# Reading an Interface on a Primase: A Minibinder Case Study

The target is DNA primase from Arthrospira, possibly one domain of it; primases make the short RNA primers that start DNA synthesis. The binder is a 65-residue minibinder with three helices.

Target sequence: MKISPEFAARLARLKSQEKIRVLVFLQVPPSNHQRSPRLSPEQRKAEMVATQKAAESSLNQIKPILSQYNGKLLAPSPSLLGTIPVEITVAGVYVLSQSNAVKSIIEDQDIN

Starting design: PKKTLIELVDEYEKAIENADGDDDEEIEEAEELWEKVIEDYADNKDKRQDLEKAFELFKKFLKRR

Co-folded model of the target and the binder:
Amino acid sequence: MKISPEFAARLARLKSQEKIRVLVFLQVPPSNHQRSPRLSPEQRKAEMVATQKAAESSLNQIKPILSQYNGKLLAPSPSLLGTIPVEITVAGVYVLSQSNAVKSIIEDQDIN
Amino acid sequence: PKKTLIELVDEYEKAIENADGDDDEEIEEAEELWEKVIEDYADNKDKRQDLEKAFELFKKFLKRR
């Protein structure tokens, strides 16, 4: 659901206390401007800031999960695209995947 | 050379943040880079599909075609 079948298979091979790095896509409310095919540059930047603020609310909802599962934020705040990188245990990834504040979780990987 | 996915997302965000309102060239370059990342995941179709969905969400958020 919030993690791909391939990622889930990789998680199942790891021990629950192992730490991994992931990119968490936080839930943000849909933009009213998604019905418009074009945004001005000023509207685009305003939507990015609103996304970041809404993502901060979702981040606050998952902070107890981070605390409980030895999670560490790898950035000080969510990105303007609504993502937050974290390092957390495998068990913590499963719990994050059940949170209504989380849209998706993708494993951080090297890009060749 | 070597980047992580987290670092690549950071570069994409910075390109979008720095884009001039009358000049979309930086955004186009950032989108091309993101497409290259998706191609580099060709051997992991489930991961690639997740990245494609994320990229489409980012493009819709930015109202780019």

The structures and rankings described here all come from computation, and no experiment stands behind them.

The site on the target is mixed in character. Its strands offer a greasy surface, with Leu23, Phe25 and Ile106. Next to Ile106 runs a more polar stretch, Asp108 to Asn112, interrupted by Ile111. On another side, a helix presents Arg44 and Met48 near the loop residues Leu80 and Leu81, and a separate helix contributes Glu6 and Arg10.

In the starting design, the binder's helix 1 lies along much of this surface. Leu5 sits against the target's Ile106, and its backbone hydrogen-bonds to Asp108 and Gln109. Glu13 hydrogen-bonds to the backbone of Leu80. From helix 2, Tyr41 covers Gln109 and Ile111; from helix 3, Phe58 meets Phe25 and Leu81, while Phe61 meets Met48 and Thr51.

Each design below is compared with the running best, and its substitutions are carried forward only if it ranks higher.

## 1. Glu17Leu and Asp46Glu

This design is predicted to be neutral, so the starting design remains the running best. On helix 1, Glu17 rests against the target's Leu80; Leu17 keeps that contact and adds Met48. At the start of helix 3, Asp46 lies against Glu6, whereas Glu46 only lightly approaches Arg10 and Arg13. Elsewhere, the binder's Lys53 gains a hydrogen bond to Ser104. A greasy residue suits Leu80 and Met48, but the extra contact probably adds little overall.

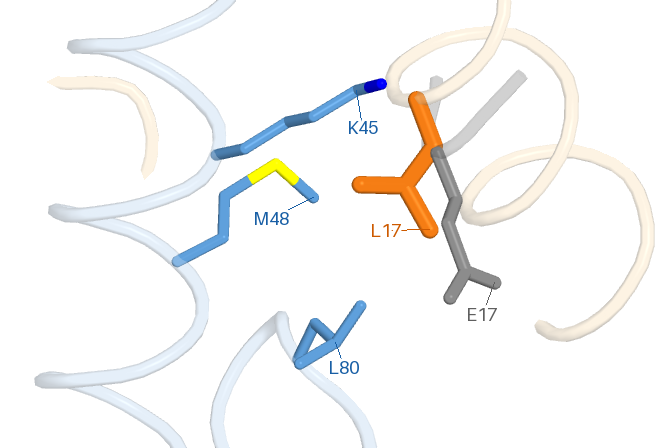
Close-up of Glu17Leu with the target's Lys45, Met48 and Leu80; the old side chain is gray, the new one orange and the target's residues blue. Here and below, any dashes link polar atoms that lie close in one sampled model; only those that persist from model to model count as bonds in the text.

## 2. Pro1Thr and Leu62Arg

By the score, this pair leaves the design about level with the running best, which does not change. Pro1, in the leading loop, makes only slight contact with the target's Ile111, and Thr1 makes none that lasts. Position 62, late in helix 3, has no steady target contact as either Leu or Arg. Side chains that do not engage the target probably have little to alter.

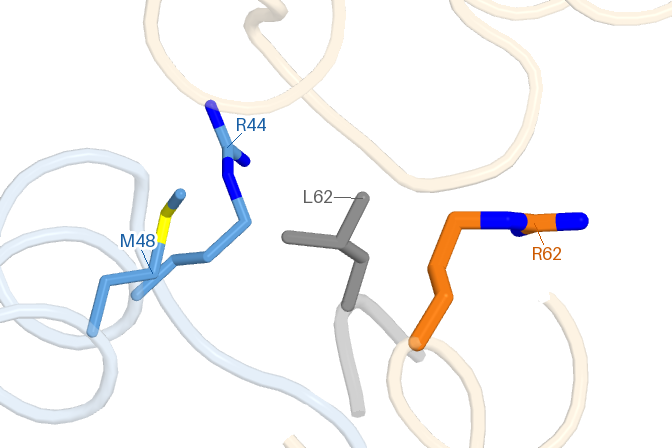
Close-up of Leu62Arg with the target's Arg44 and Met48.

## 3. Leu57Tyr and Phe61Ser

The double substitution underperforms the running best in silico and is not kept. Both positions are on helix 3. Leu57 lies loosely near the target's Lys103, while Phe61 is set firmly against Met48 and Thr51. The variant's placement on the target is too uncertain for its new contacts to be read. One plausible reason is that Ser61, small and polar, cannot replace the greasy bulk of Phe beside Met48, though Leu57Tyr may share the blame.

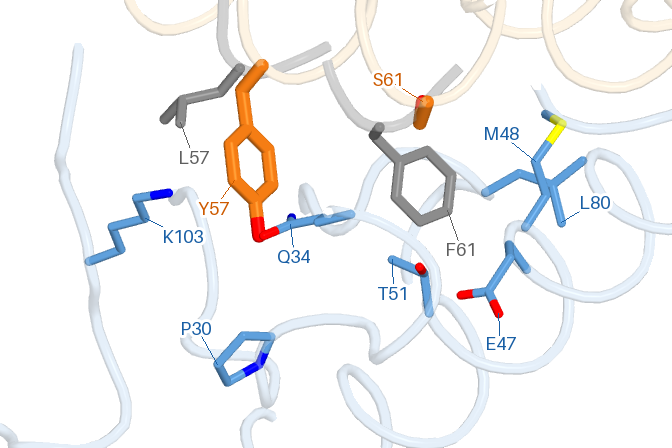
Close-up of Leu57Tyr and Phe61Ser, with the variant laid onto the earlier design's pose, near the target's Met48, Thr51, Leu80 and Lys103.

## 4. Lys3Ser, Ile6Thr, Asp40Ala and Tyr41Arg

Four substitutions together are predicted to be neutral, and the running best stands. Position 3 keeps its backbone-to-backbone hydrogen bond with the target's Ile111. Thr6 still rests on Pro85 and adds a side-chain hydrogen bond to Asp108, which the backbone at position 6 already engages. Ala40 loses a faint contact with Asn112. Arg41 gives up Gln109 but keeps Ile111, and it hydrogen-bonds to the backbone of Asn112. Elsewhere, Leu5 gains Leu23, while Asp46 loses Glu6 and Lys47 loses Gln109. These gains and losses may roughly cancel.

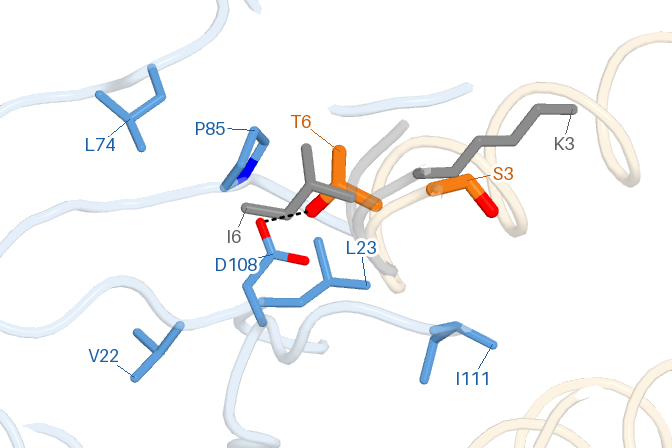
Close-up of Ile6Thr and Lys3Ser with the target's Leu23, Pro85, Asp108 and Ile111.

## 5. Leu57Val and Lys63Leu

Little separates this design from the running best by the score, and neither substitution is adopted. Val57, on helix 3, settles against the target's Phe25, where Leu57 had only brushed Lys103. Position 63, in the closing loop, lies loosely near Pro37 as either Lys or Leu. Glu13 also gains contact with Leu81. Val and Leu are both greasy, which may be why the exchange at 57 is tolerated.

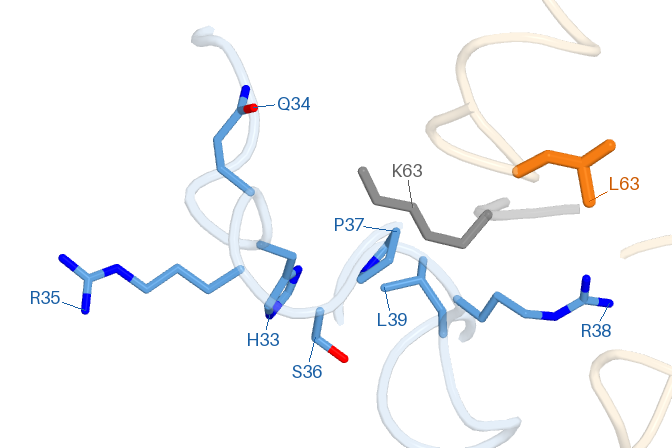
Close-up of Lys63Leu with the target's Ser36, Pro37, Arg38 and Leu39.

## 6. Leu5Ala and Glu13His

This design is inferior to the running best by the score, so Leu5 and Glu13 stay. Both are on helix 1. Leu5 covers the target's Ile106, while Glu13 lies along Ser79 and Leu80 and hydrogen-bonds to the backbone of Leu80. The variant has no reliable placement, so its contacts cannot be compared. Ala5 is probably too small to cover Ile106 as Leu does, but the effect of Glu13His cannot be separated from it.

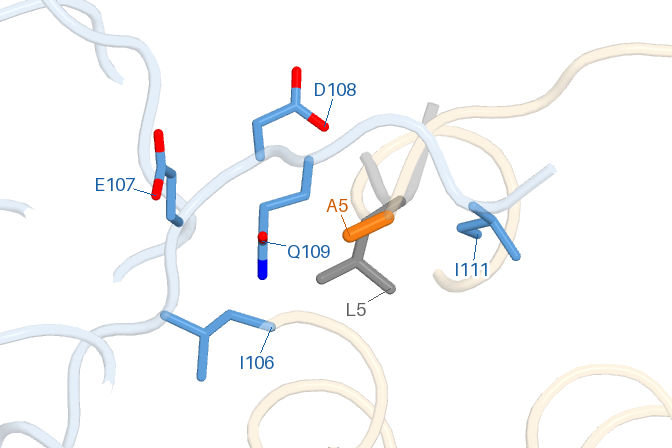
Close-up of Leu5Ala with the target's Ile106, Asp108, Gln109 and Ile111.

## 7. Tyr41Asn and Lys60Arg

The pair outperforms the running best in silico, and both substitutions are carried forward. On helix 2, Tyr41 lies over the target's Gln109 and Ile111. Asn41 turns to Asn112 instead, hydrogen-bonding to both its backbone and its side chain. Nearby, the binder's Lys47 gains a hydrogen bond to the backbone of Asp110 and contact with Ile111, and Asp50 gains a hydrogen bond to Gln109. Position 60 has no steady target contact before or after. A small polar residue plausibly suits this polar stretch, although Arg41 also reached Asn112, in a different set of substitutions, without a gain.

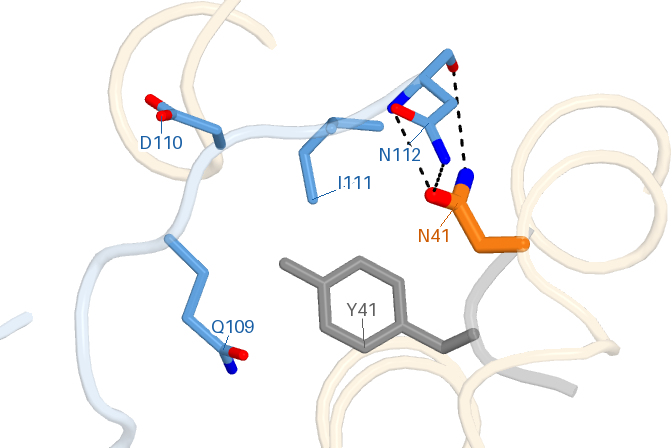
Close-up of Tyr41Asn with the target's Gln109, Asp110, Ile111 and Asn112.

## 8. Leu5His and Phe61Val

Against the new running best, this design is predicted to bind far worse, and it is dropped. His5 keeps the backbone hydrogen bonds to the target's Asp108 and Gln109, still touches Ile106, and adds side-chain hydrogen bonds to the backbones of Glu107 and Gln109. Phe61, which had rested on Thr51 and Leu81, becomes a Val with no steady contact. The binder also adopts a different pose. Val61 is probably too short to do the work of Phe, but the new pose keeps the two effects entangled.

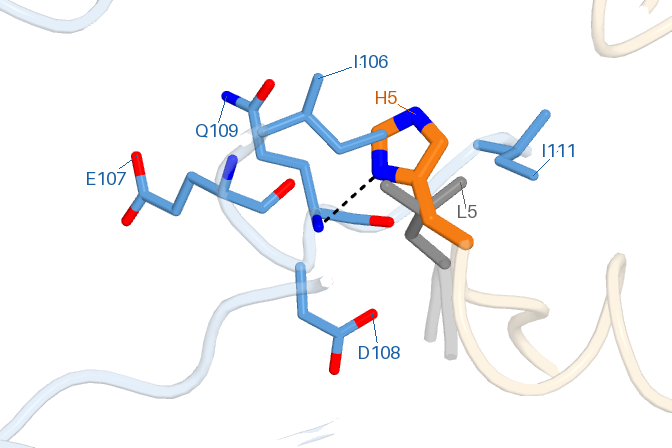
Close-up of Leu5His with the target's Ile106, Glu107, Asp108, Gln109 and Ile111.

## 9. Leu57Lys and Arg64Ser

These substitutions are expected to hurt, and the running best is unchanged. Leu57 now sits between the target's Phe25 and Lys103; Lys57 keeps Phe25 but loses Lys103. Position 64, in the closing loop, has no steady contact in either form. Other helix 3 contacts fade as well: Lys47 with Ile111, and both Asp50 and Lys53 with Ile106. A positive charge is plausibly a poor neighbor for Lys103, itself positive.

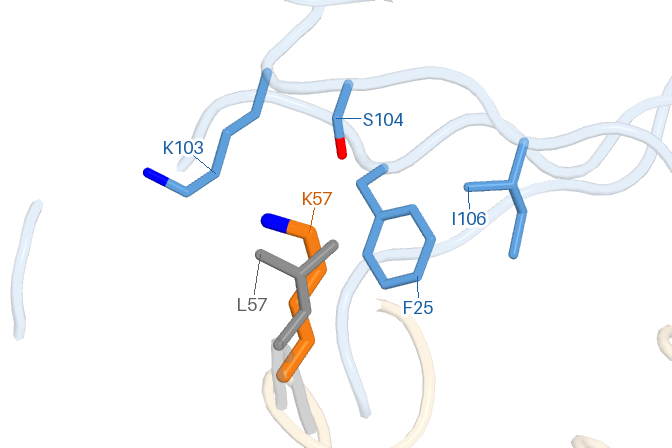
Close-up of Leu57Lys with the target's Phe25, Lys103, Ser104 and Ile106.

## 10. Lys2Thr, Val9Ile, Glu13Trp and Leu57Thr

The quadruple variant falls far below the running best by the score and is set aside. Thr2 makes firmer contact with the target's Ile111 than Lys2 did, and Ile9 keeps Val9's contact with Leu23. Trp13 stays on Leu80 and Leu81 but loses Glu13's hydrogen bond to the backbone of Leu80. Thr57 keeps Phe25 and loses Lys103. Around them, Tyr12 lets go of Leu81, and Phe58 of Phe25 and Thr83. The lost hydrogen bond and greasy contacts probably outweigh the gains, but no single substitution can be blamed.

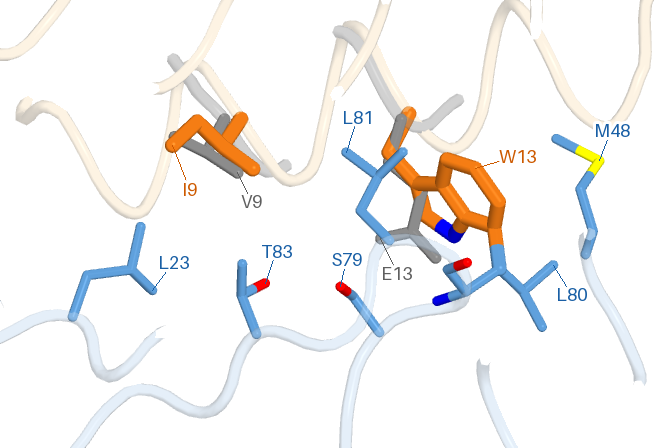
Close-up of Glu13Trp and Val9Ile with the target's Leu23, Ser79, Leu80 and Leu81.

## 11. Leu5Phe and Asp23Glu

This design is superior to the running best by the score and takes its place. Phe5 retains Leu5's contact with the target's Ile106 and its backbone hydrogen bonds to Asp108 and Gln109, while spreading onto Leu23, Asp108 and Ile111. In the loop after helix 1, Asp23 had no steady contact; Glu23 forms salt bridges with Arg38 and Arg44. Glu26 also pairs with Arg44, while Lys47 loses Ile111. The larger greasy surface at 5 and the longer acid at 23 both look favorable, but their shares cannot be divided.

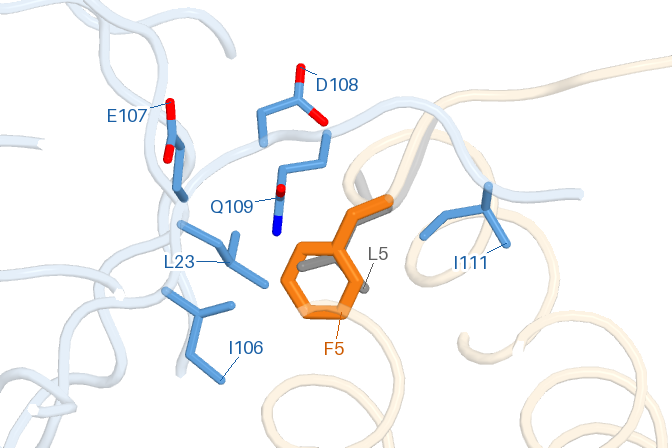
Close-up of Leu5Phe with the target's Leu23, Ile106, Asp108, Gln109 and Ile111.

## 12. Tyr12Phe, Ile16Leu, Ala54Val and Phe61Ile

Together these four are predicted to be beneficial, and all are carried forward. Phe12 has a looser hold on the target's Leu81 than Tyr12 had. Leu16 keeps Met48, and its backbone hydrogen-bonds to Arg44. Position 54 stays only lightly in touch with Phe25 and Ile106. Ile61 exchanges Phe61's contacts, which included Thr51 and Leu81, for Arg44 and Met48. The pose shifts: Phe5 trades Leu23 for Gln109, Val9 also leaves Leu23, and Leu8 reaches Ile111. The gain may come from the new fit as a whole, since the contacts do not single out one substitution.

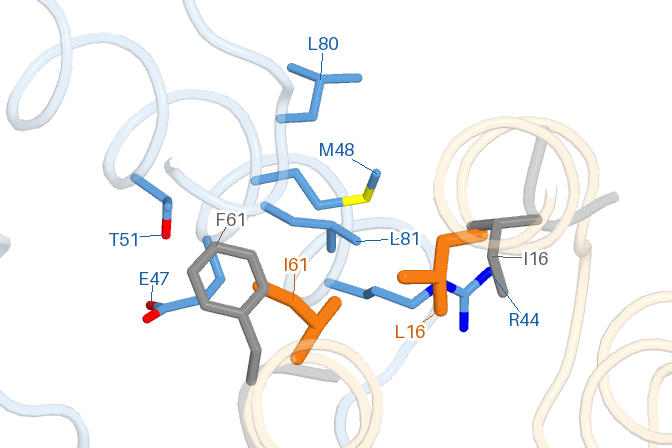
Close-up of Phe61Ile and Ile16Leu, with the old binder laid onto the new pose, near the target's Arg44, Met48, Thr51 and Leu81.

## 13. Asp24Glu and Asp50Asn

Measured against that design, this one is predicted to be strongly deleterious and is rejected. Glu24, in the loop before helix 2, gains a salt bridge with the target's Arg44. On helix 3, Asp50 rests against Ile106, but Asn50 has no steady contact. The pose shifts too, and both Asp40 and Asn41 lose Asn112, although Phe12, Ile27 and Trp34 pick up contacts elsewhere. One new salt bridge apparently does not make up for a weakened hold on the end of the target's chain.

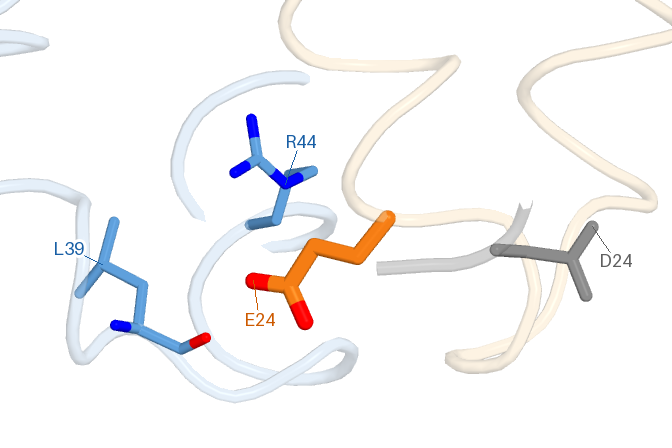
Close-up of Asp24Glu, with the old binder laid onto the new pose, near the target's Leu39 and Arg44.

## 14. Val9Leu and Leu51Phe

This pair ranks far below the running best, which keeps Val9 and Leu51. Leu9 presses more firmly on the target's Leu23 than Val9 did, and Phe51 keeps Leu51's contact with Ile111. Losses appear elsewhere: Asp40 leaves Asn112, Asp46 loses its hydrogen bond to Gln109, and Leu57 leaves Leu81. Both new side chains are larger, so crowding is a possible cause, but the contacts do not establish it.

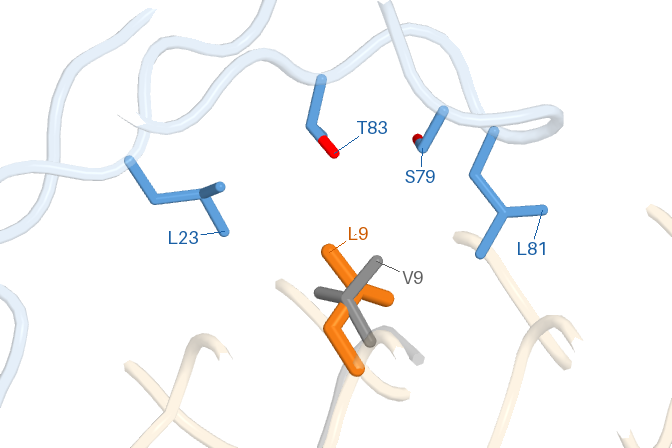
Close-up of Val9Leu with the target's Leu23, Ser79, Leu81 and Thr83.

## 15. Asp40Thr and Leu57Met

The design is predicted to bind worse than the running best, and neither substitution is retained. Yet the contacts hardly differ. Thr40, on helix 2, still touches the target's Asn112, and Met57, on helix 3, still touches Phe25 and Leu81. Nothing in these contacts explains the drop.

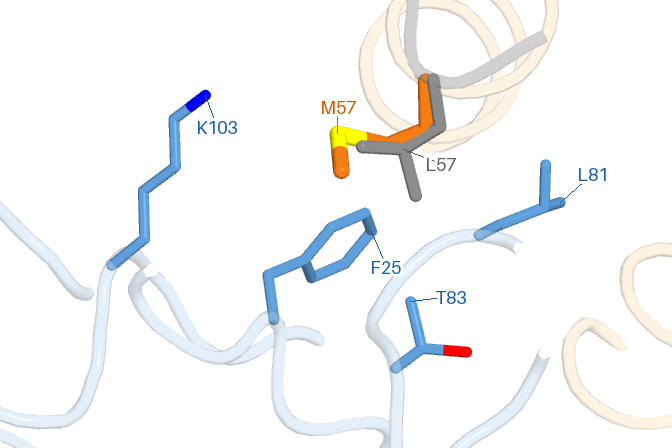
Close-up of Leu57Met with the target's Phe25, Leu81, Thr83 and Lys103.

## 16. Glu26Ala and Lys63Gly

No meaningful change is predicted here, and the running best holds. Position 26, on helix 2, lacks steady target contact as either Glu or Ala. In the closing loop, Lys63 hydrogen-bonds to the target's Ser31 and rests on Leu39; Gly63, with no side chain to extend, lies only loosely near Ser36 to Leu39. Arg60 gains a hydrogen bond to the backbone of Pro29, while Ala19's backbone loses its hydrogen bond to Arg44. Lys63's contacts seem to be worth little, or to be offset elsewhere.

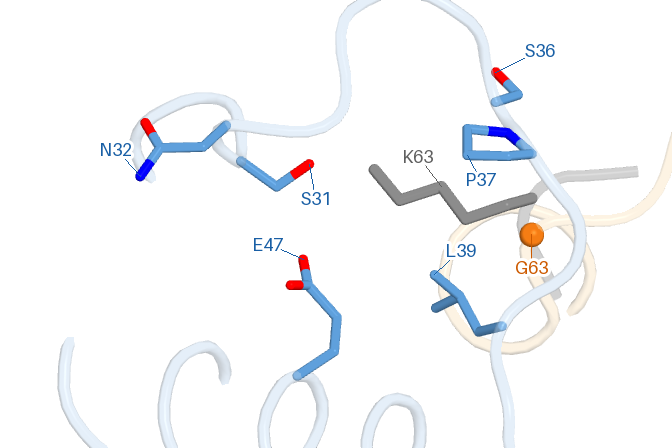
Close-up of Lys63Gly with the target's Ser31, Ser36, Pro37 and Leu39.

## 17. Asp46Pro and Lys53Arg

The last pair is expected to hurt badly, and it is not adopted. Asp46, at the start of helix 3, forms a salt bridge with the target's Arg10 and a hydrogen bond to Gln109, despite lying close to the like-charged Glu6. Pro46 has only a loose contact with Ser4. Lys53 rests on Phe25, but Arg53 has no steady contact. The pose shifts, and Phe5 moves from Gln109 and Ile111 to Leu23. Uncharged Pro cannot form the salt bridge with Arg10, which probably contributes to the loss.

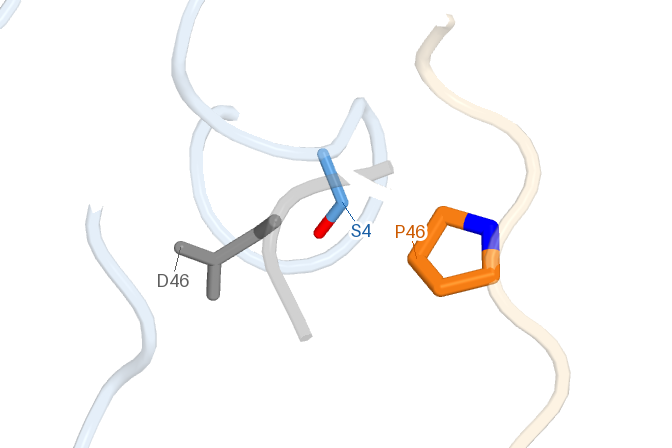
Close-up of Asp46Pro, with the old binder laid onto the new pose, near the target's Ser4.

## The final design

The overall best is the twelfth design, which ranks far above the starting design by the score. It carries Leu5Phe, Tyr12Phe, Ile16Leu, Asp23Glu, Tyr41Asn, Ala54Val, Lys60Arg and Phe61Ile.

Final design: PKKTFIELVDEFEKALENADGDEDEEIEEAEELWEKVIEDNADNKDKRQDLEKVFELFKRILKRR

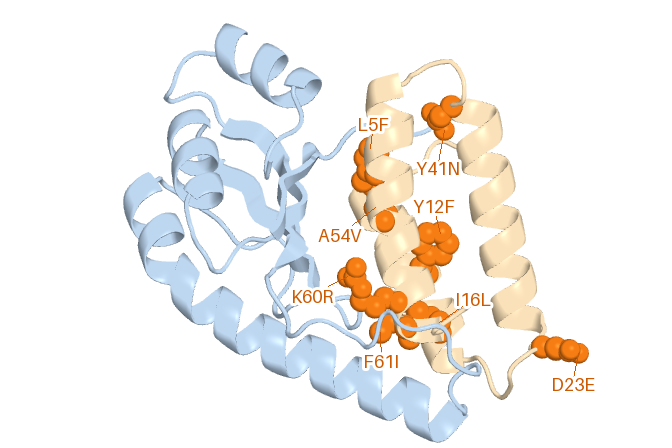
The whole final complex, with the target in pale blue, the binder in pale orange and the side chains that differ from the start shown as orange spheres.

## What this target wants from a binder

The predictions favor a large greasy side chain at binder position 5, over the target's Ile106 and Ile111. Phe appears in a winning pair, while Ala and His appear in losing ones. Position 57, facing Phe25, favors Leu: Val is tolerated, but Tyr, Lys, Thr and Met all occur in designs that rank lower. Position 61 favors greasy bulk near Met48, as Phe or Ile, with Ser and Val both in losing pairs. Val9 is best left alone, since Ile and Leu each appear in designs that fall far behind.

Polar needs are more local. Asn41 suits Asn112, and Glu13 is worth keeping for its hydrogen bond to the backbone of Leu80. Asp46 can pair with Arg10; Glu there is neutral, while Pro belongs to a badly losing pair. Asp50 also merits caution. Acids near Arg44 are less dependable: Glu23 arrives with a gain and Glu24 with a large loss, and Glu23's salt bridges are not among the final design's main contacts.

What to avoid, then, is shrinking or charging the greasy contacts, or accepting a new polar contact at the cost of the hold on Gln109 to Asn112. Positions 1, 26 and 62 appear permissive. Most substitutions were tried in company, so these preferences are predictions about positions, not proven effects of single residues.